Designing a nanobody against a Bacillota resolvase

The target is a resolvase from Bacillota, or possibly one domain of it. The site spans helices and neighbouring loops, where hydrophobic side chains lie among charged ones, many of them acidic.

Target sequence: MTKYGYARVSTASQSTKEQIQQLLENGVEKNIFSEKFTGTKRDRPKFNQLLDCLKPGDEIVVTELDRFARNTREALEIIEPLLDDNVTIKVLNLGTIENTSGE

Starting nanobody: QVQLVESGGGLVQAGGSLRLSCAASGSTFDYYSVGWYRQAPGKERELVAAISSSGRTEYADSVKGRFTISRDNAKNTVYLQMNSLKPEDTAVYYCNFNLGPLGYRPDGKYSYWGKGTPVTVSS

Computed backbone of the complex, before any changes:
Amino acid sequence: MTKYGYARVSTASQSTKEQIQQLLENGVEKNIFSEKFTGTKRDRPKFNQLLDCLKPGDEIVVTELDRFARNTREALEIIEPLLDDNVTIKVLNLGTIENTSGE
Amino acid sequence: QVQLVESGGGLVQAGGSLRLSCAASGSTFDYYSVGWYRQAPGKERELVAAISSSGRTEYADSVKGRFTISRDNAKNTVYLQMNSLKPEDTAVYYCNFNLGPLGYRPDGKYSYWGKGTPVTVSS
Repeated sequence: MTKYGYARVSTASQSTKEQIQQLLENGVEKNIFSEKFTGTKRDRPKFNQLLDCLKPGDEIVVTELDRFARNTREALEIIEPLLDDNVTIKVLNLGTIENTSGE
Repeated sequence: QVQLVESGGGLVQAGGSLRLSCAASGSTFDYYSVGWYRQAPGKERELVAAISSSGRTEYADSVKGRFTISRDNAKNTVYLQMNSLKPEDTAVYYCNFNLGPLGYRPDGKYSYWGKGTPVTVSS
């Protein structure tokens, strides 16, 4: 079981540092993928690399849900398949999303 | 939900080339791994080539050096370029989209299949 962190920022390096610090405080010391949001591109190369590393039982940690996806529809389309593979999603300002049938 | 449209199959002589396309609907295409599978009559469906969301590729040994998989995320499309075709490549070719690593479960709940495009290679 591996914990991965994901950070996505629009502009400020201070916002990036805050996200990374929160991830560190929650036990994500290595495996942090971060990328800059440009607003006009849908490319997320670091997020796609994180998806390539995932195995059942792994956990993805983000500070807020909107770091994970741009909108609710995209979030659901990504989250549901990950839950089906027993990947846990921890959103620091909300809580843990996991497959309840798998405990 | 993902909808898939396959094209590019047909009849070709041995040594010839074909390019298969698999176009997908939906805004989350970029996050999917995509595989091309084939099924000959009386055989099980087998993986031919796959490309991950980050662009990493894998090929069956039987097609290495002859087939190339690629993706164009701007067009929500995956391609399979098939060169130096042989009669044993004759099959129905299917594309499959799934969220996760290459070689994962093709019959999972979030696995989406095209209806297939037949390829026949004559000698």

Every structure and binding effect described here is predicted, and none has been measured. Numbering runs sequentially along each chain, without an antibody scheme. Each round alters the incumbent, the best design so far. Substituted residues always belong to the binder, and the partners they touch to the target.

What happens if Thr28 goes to Arg, Tyr31 to Leu and Ser54 to Met? In CDR1, Thr28 rests on Glu77, while Tyr31 lies against Phe47, Leu51 and Ile78 and hydrogen-bonds to Arg44 and Glu74. In CDR2, Ser54 touches Asn48 and Gln49 and bonds to Asp52. The modelled interface deteriorates, and the starting design stays. The variant cannot be placed reliably, so no contacts explain the loss.

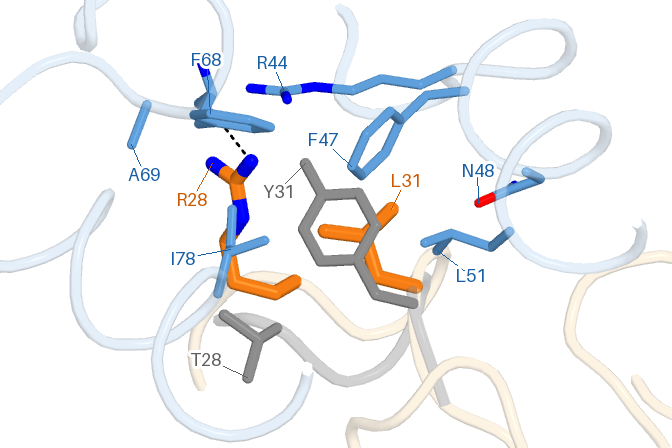
Tyr31 to Leu and Thr28 to Arg, with old side chains gray, new ones orange and target residues, including Arg44, Phe47 and Ile78, blue. Throughout, dashed lines are the polar contacts of just the one model drawn; a bond that most other predictions lack is treated as absent in the text.

Can Asn98 to Arg and Tyr104 to Leu matter, when neither CDR3 residue keeps steady contact with the target? They can: the modelled interface improves, and both are carried forward. Arg98 forms a salt bridge with Asp85, while Leu104 finds no lasting partner. The new charge pair is the likelier cause, though this round does not isolate it.

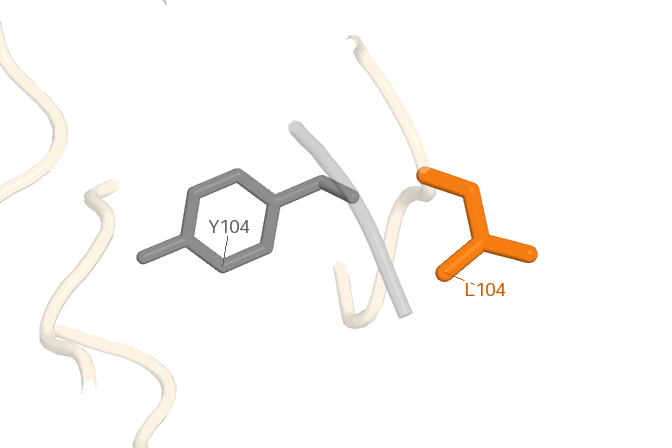
Tyr104 to Leu, with no target residue near enough to draw.

What of Leu99 to Ile, Arg105 to Asn and Tyr110 to Lys, all in CDR3? Leu99 sits on Ile78, Pro81 and Leu82, Arg105 has no steady partner in this incumbent, and Tyr110 covers Glu80, Pro81 and Asp84. All three are kept, because the modelled interface improves. Ile99 meets Leu51, Ile78 and Pro81, Asn105 hydrogen-bonds to Asp84 and Asp85, and Lys110 forms salt bridges with Glu77 and Glu80. Together they probably suit the acidic helix better while preserving hydrophobic contact.

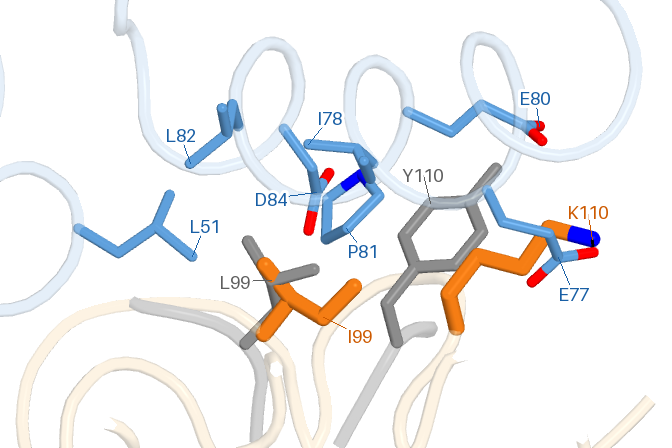
Leu99 to Ile and Tyr110 to Lys beside target Leu51, Glu77, Ile78, Glu80 and Pro81.

How do Thr28 to Leu, Val34 to Lys and Ser54 to Ala fare? Thr28 now only grazes Glu74, Val34 has no regular contact, and Ser54 still bonds to Asp52. The modelled interface improves, making this the incumbent. Leu28 lies along Glu74, Glu77 and Ile78, Ala54 rests on Gln49 and Asp52, and Lys34 remains unengaged. The binder's Ser27 also gains a hydrogen bond to Glu74. Leucine's larger nonpolar surface may help, but the credit belongs to the set.

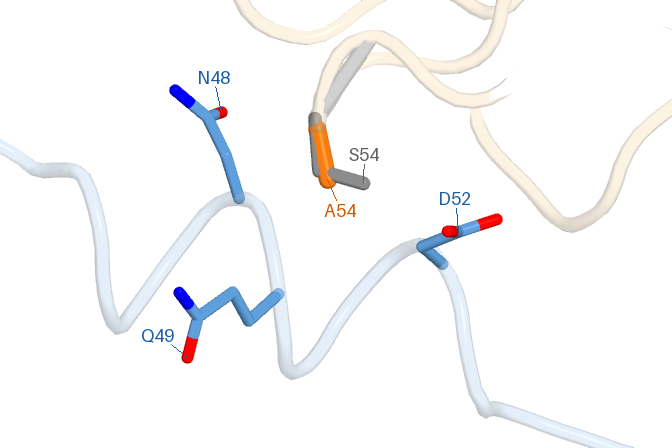
Ser54 to Ala beside target Asn48, Gln49 and Asp52.

Suppose Phe29 goes to Asp, Ser52 to Lys and Tyr112 to His: what follows? Phe29 brushes Arg42, Ser52 hydrogen-bonds to Asp52, and Tyr112 to Glu77. The modelled interface deteriorates sharply, and the incumbent stands. With no dependable pose, we can only guess that lysine is too long here, or that aspartate removes an aromatic support from CDR1.

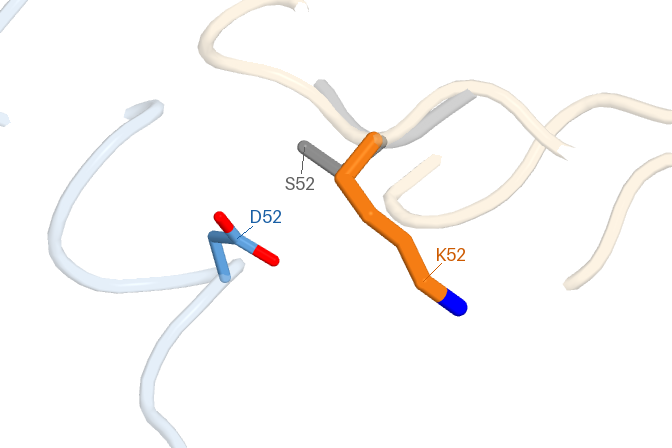
Ser52 to Lys near target Asp52, with the variant laid onto the incumbent's pose.

Where do Arg56 to Gln, Arg98 to Leu and Leu104 to Ile lead? Arg56 pairs with Asp52. Arg98 now pairs with Asp84 and Asp85 and bonds to the backbone of Pro81, while Leu104 touches Pro56 and Asp85. The set is dropped, as the modelled interface deteriorates. Gln56 and Ile104 hardly reach the target, Leu98 disengages, and the binder's Asn105 loses its hydrogen bonds. Removing positive charges that face aspartates is a plausible cause.

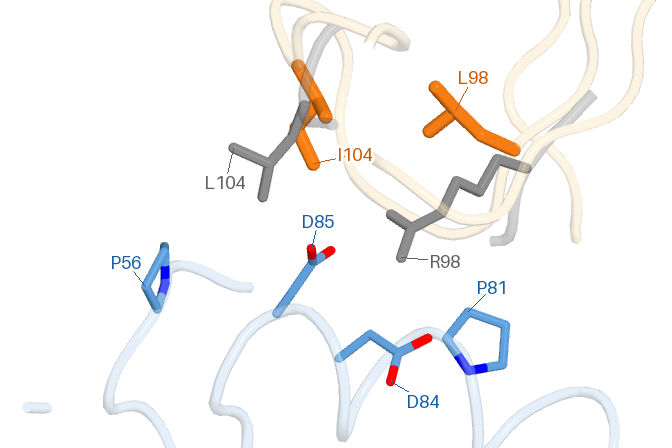
Arg98 to Leu and Leu104 to Ile with target Pro56, Pro81, Asp84 and Asp85.

What do Arg56 to Glu and Ile99 to Lys do? Arg56 has its salt bridge to Asp52, and Ile99 currently nestles against Ile78, Pro81 and Leu82. The modelled interface deteriorates greatly, and neither is kept. No trustworthy pose emerges, but glutamate would probably repel Asp52, and lysine would bring a charge onto a nonpolar patch.

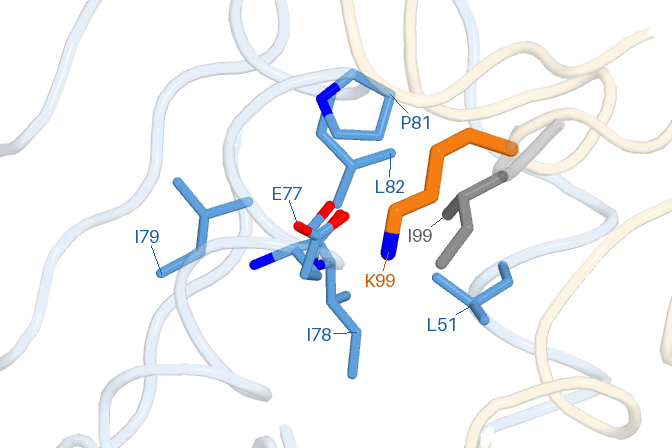
Ile99 to Lys, laid onto the incumbent's pose, near target Ile78, Pro81 and Leu82.

How does the site respond to Leu28 to Phe and Pro101 to Glu? Leu28 contacts Glu74, Glu77 and Ile78, and Pro101 leans on Leu54. A large deterioration of the modelled interface rules the pair out. The binder shifts, putting Phe28 on Ile78, Pro81 and Leu82 and leaving Glu101 just brushing Asp52. The ring may not fit where leucine does, and an added acid may be unwelcome near aspartate.

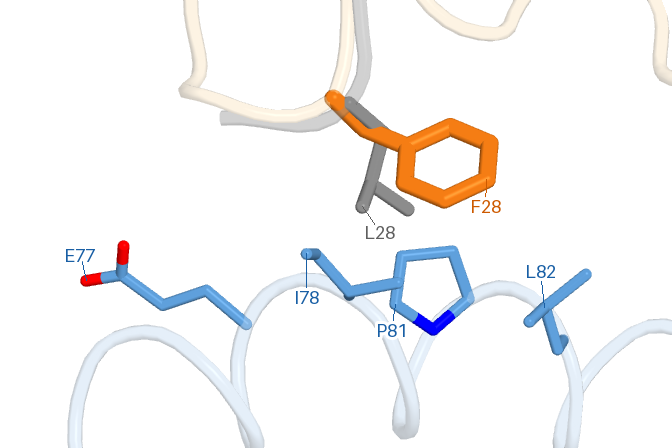
Leu28 to Phe with target Glu77, Ile78, Pro81 and Leu82, the old binder laid onto the new pose.

And Asp30 to Trp with Tyr31 to Ile? Asp30 forms a salt bridge with Arg42, while Tyr31 bonds to Arg44 and covers Phe47, Leu51 and Ile78. Here the modelled interface deteriorates, so the incumbent remains. Trp30 spreads over Asp43, Arg44 and Asn48, and Ile31 keeps the hydrophobic partners but loses Arg44. The added packing apparently fails to repay the lost polar links to the target's arginines.

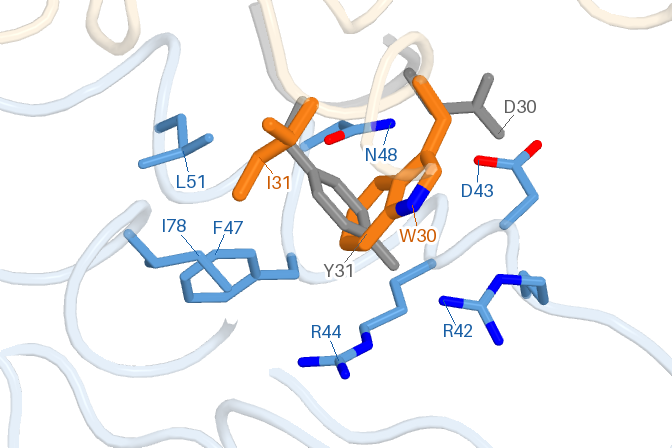
Tyr31 to Ile and Asp30 to Trp among target Arg42, Asp43, Arg44, Phe47 and Leu51.

What comes of Asp30 to Ser and Arg98 to Asn? Asp30 pairs with Arg42, and Arg98 with Asp84 and Asp85. The modelled interface deteriorates steeply, and both are discarded. Ser30 only skims Asn48, Asn98 holds nothing steadily, and the binder's framework residues Asn73 and Asn76 lose their hydrogen bonds to Arg42. Neutral polar groups seem poor replacements for these charges.

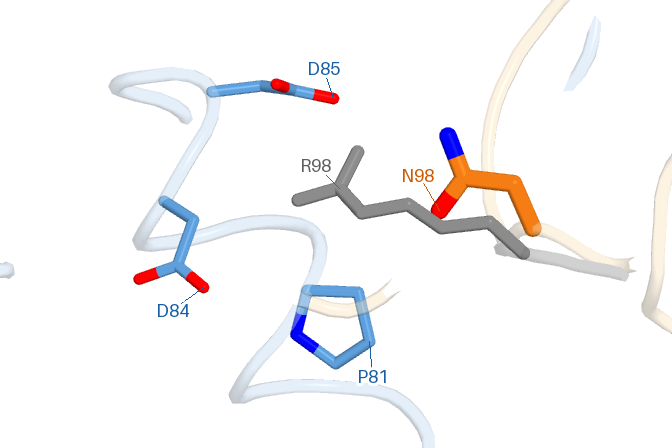
Arg98 to Asn beside target Pro81, Asp84 and Asp85.

Which way do Ser27 to Asn, Ile99 to Ser and Gly108 to Asn take the design? Ser27 bonds to Glu74, Ile99 sits on Ile78, Pro81 and Leu82, and Gly108 grazes Asp84. The incumbent stays, for the modelled interface deteriorates severely. The pose is too uncertain to read. Lost hydrophobic contact at 99 would fit the earlier lysine result, although neither round changes that position alone.

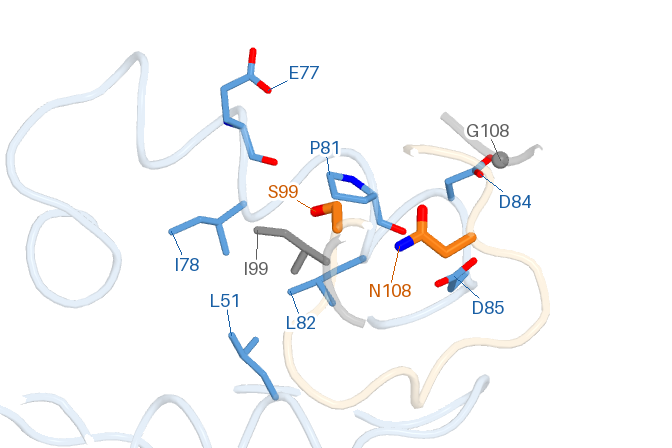
Ile99 to Ser and Gly108 to Asn, laid onto the incumbent's pose, near target Ile78, Pro81, Leu82 and Asp84.

What if Tyr31 goes to Phe, Arg98 to Tyr and Pro101 to Arg? Tyr31 spans Arg44, Phe47, Leu51 and Ile78, Arg98 holds Pro81, Asp84 and Asp85, and Pro101 touches Leu54. The modelled interface deteriorates heavily, and nothing is carried forward. Phe31 retains only Arg44 and Phe47, and Tyr98 loses its hold, though Arg101 reaches Asp52, Lys55 and the backbone of Leu54. The losses at 31 and 98 probably outweigh those additions.

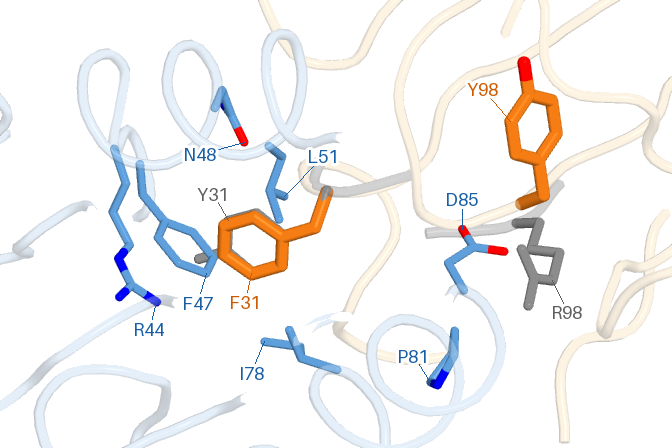
Tyr31 to Phe and Arg98 to Tyr with target Arg44, Phe47, Pro81 and Asp85.

How about Tyr31 to Leu, Gly100 to Thr and Pro101 to Trp? Tyr31 bonds to Arg44 beside the hydrophobic patch, Gly100 lightly touches Leu51 and Leu82, and Pro101 rests on Leu54. This set is dropped after a large deterioration in the modelled interface. Leu31 keeps the packing without the hydrogen bond, Thr100 bonds to Asp85, and Trp101 leaves Leu54. The binder's Ile99 loses Ile78, and its Asp30 comes near the like-charged Asp43. Extra bulk in CDR3 may disturb the fit.

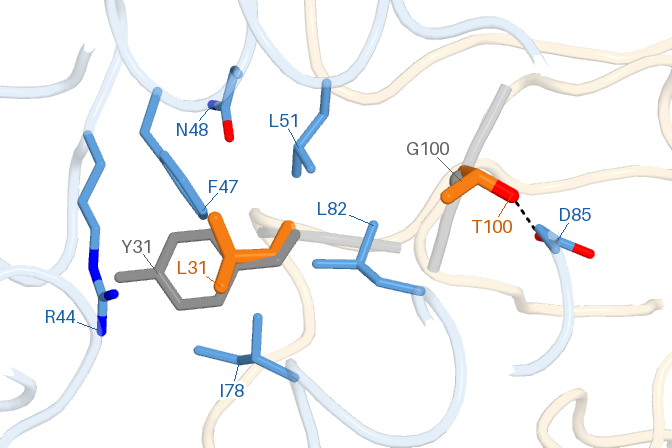
Tyr31 to Leu and Gly100 to Thr with target Arg44, Phe47, Leu51, Leu82 and Asp85.

What would you expect from Arg56 to Tyr and Gly108 to Tyr? Arg56 pairs with Asp52, and Gly108 scarcely meets Asp84. The modelled interface deteriorates sharply, leaving the incumbent in place. Tyr56 makes only glancing contact with Asp52, and Tyr108 finds no steady partner. The binder's Ser53 and Ala54 gain hydrogen bonds to Asp52, but its Arg98 loses the bond to Pro81. Either the missing salt bridge or the loss of glycine's flexibility could be responsible.

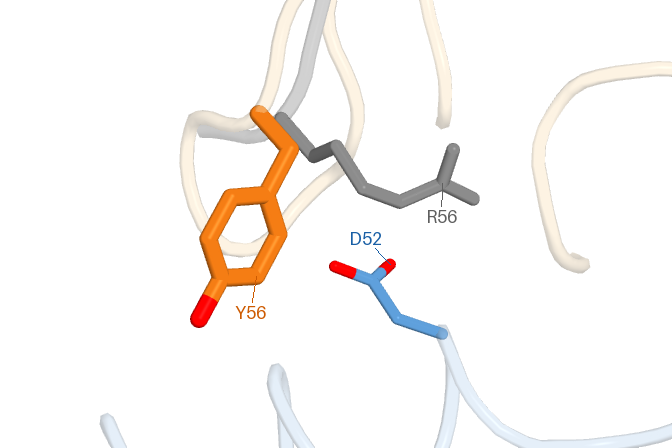
Arg56 to Tyr beside target Asp52.

What results from Tyr31 to Leu, Pro101 to Ile and Lys109 to Arg? Tyr31 bonds to Arg44, Pro101 touches Leu54, and Lys109 lies against Asp84, bonding through its own backbone. The modelled interface is about unchanged, and the incumbent is retained. Leu31 loses Leu51 and the hydrogen bond, Ile101 extends across Leu54, Lys55, Pro56 and Asp85, and Arg109 adds a salt bridge to Asp84. Gains and losses may cancel, so tyrosine at 31 appears replaceable in this company.

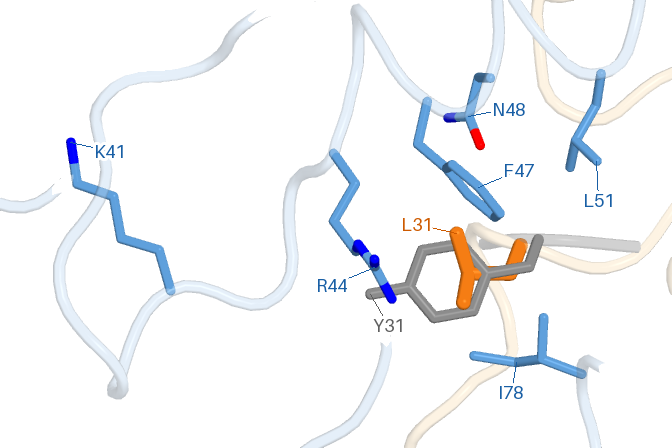
Tyr31 to Leu among target Arg44, Phe47, Leu51 and Ile78.

What does returning Arg98 to Asn, Ile99 to Leu and Lys110 to Tyr do? Arg98 pairs with Asp84 and Asp85, Ile99 covers Ile78, Pro81 and Leu82, and Lys110 pairs with Glu77 and Glu80. The modelled interface deteriorates greatly, and the reversions are discarded. Leu99 keeps the same partners, whereas Asn98 disengages and Tyr110 lies on Glu80, Pro81 and Asp84 without salt bridges. That suggests the lost charges matter most.

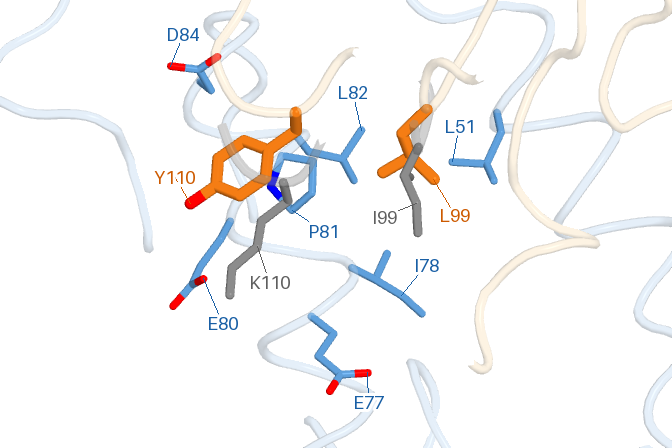
Ile99 to Leu and Lys110 to Tyr with target Glu77, Ile78, Glu80, Pro81 and Asp84.

The best design overall comes from the fourth round and carries Thr28 to Leu, Val34 to Lys, Ser54 to Ala, Asn98 to Arg, Leu99 to Ile, Tyr104 to Leu, Arg105 to Asn and Tyr110 to Lys. Its modelled interface is greatly improved over the start, though predicted with only moderate confidence.

Final nanobody: QVQLVESGGGLVQAGGSLRLSCAASGSLFDYYSKGWYRQAPGKERELVAAISSAGRTEYADSVKGRFTISRDNAKNTVYLQMNSLKPEDTAVYYCNFRIGPLGLNPDGKKSYWGKGTPVTVSS

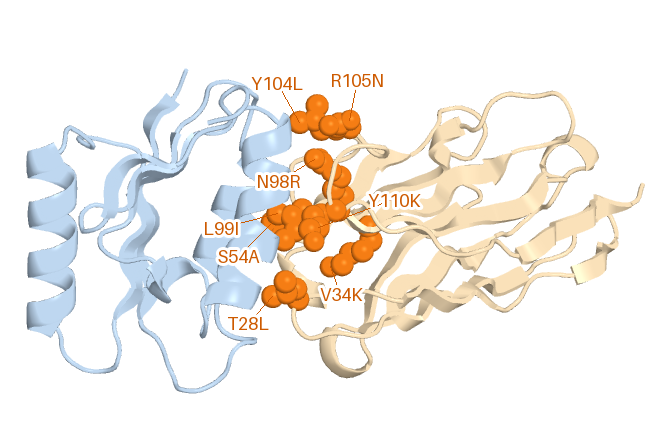
The final complex, with the target pale blue, the binder pale orange and side chains that differ from the start as orange spheres.

So what does this target want? The predictions favor hydrophobic contact surrounded by matched charges. The binder's Leu28, Tyr31 and Ile99 cover the target's patch of Phe47, Leu51, Ile78, Pro81 and Leu82, with proline or perhaps isoleucine at 101 against Leu54. Around them, the binder's Arg56, Arg98 and Lys110 face Asp52, the Asp84 and Asp85 pair, and the Glu77 and Glu80 pair respectively, while its Asp30 meets Arg42. Small polar side chains at binder positions 27, 52 and 105 add hydrogen bonds.

The predictions disfavor removing those charges, putting polar or charged groups at 99, and placing large rings at 28, 101 or 108. Because every round combines substitutions, these preferences are inferences, and the best supported is arginine at 98.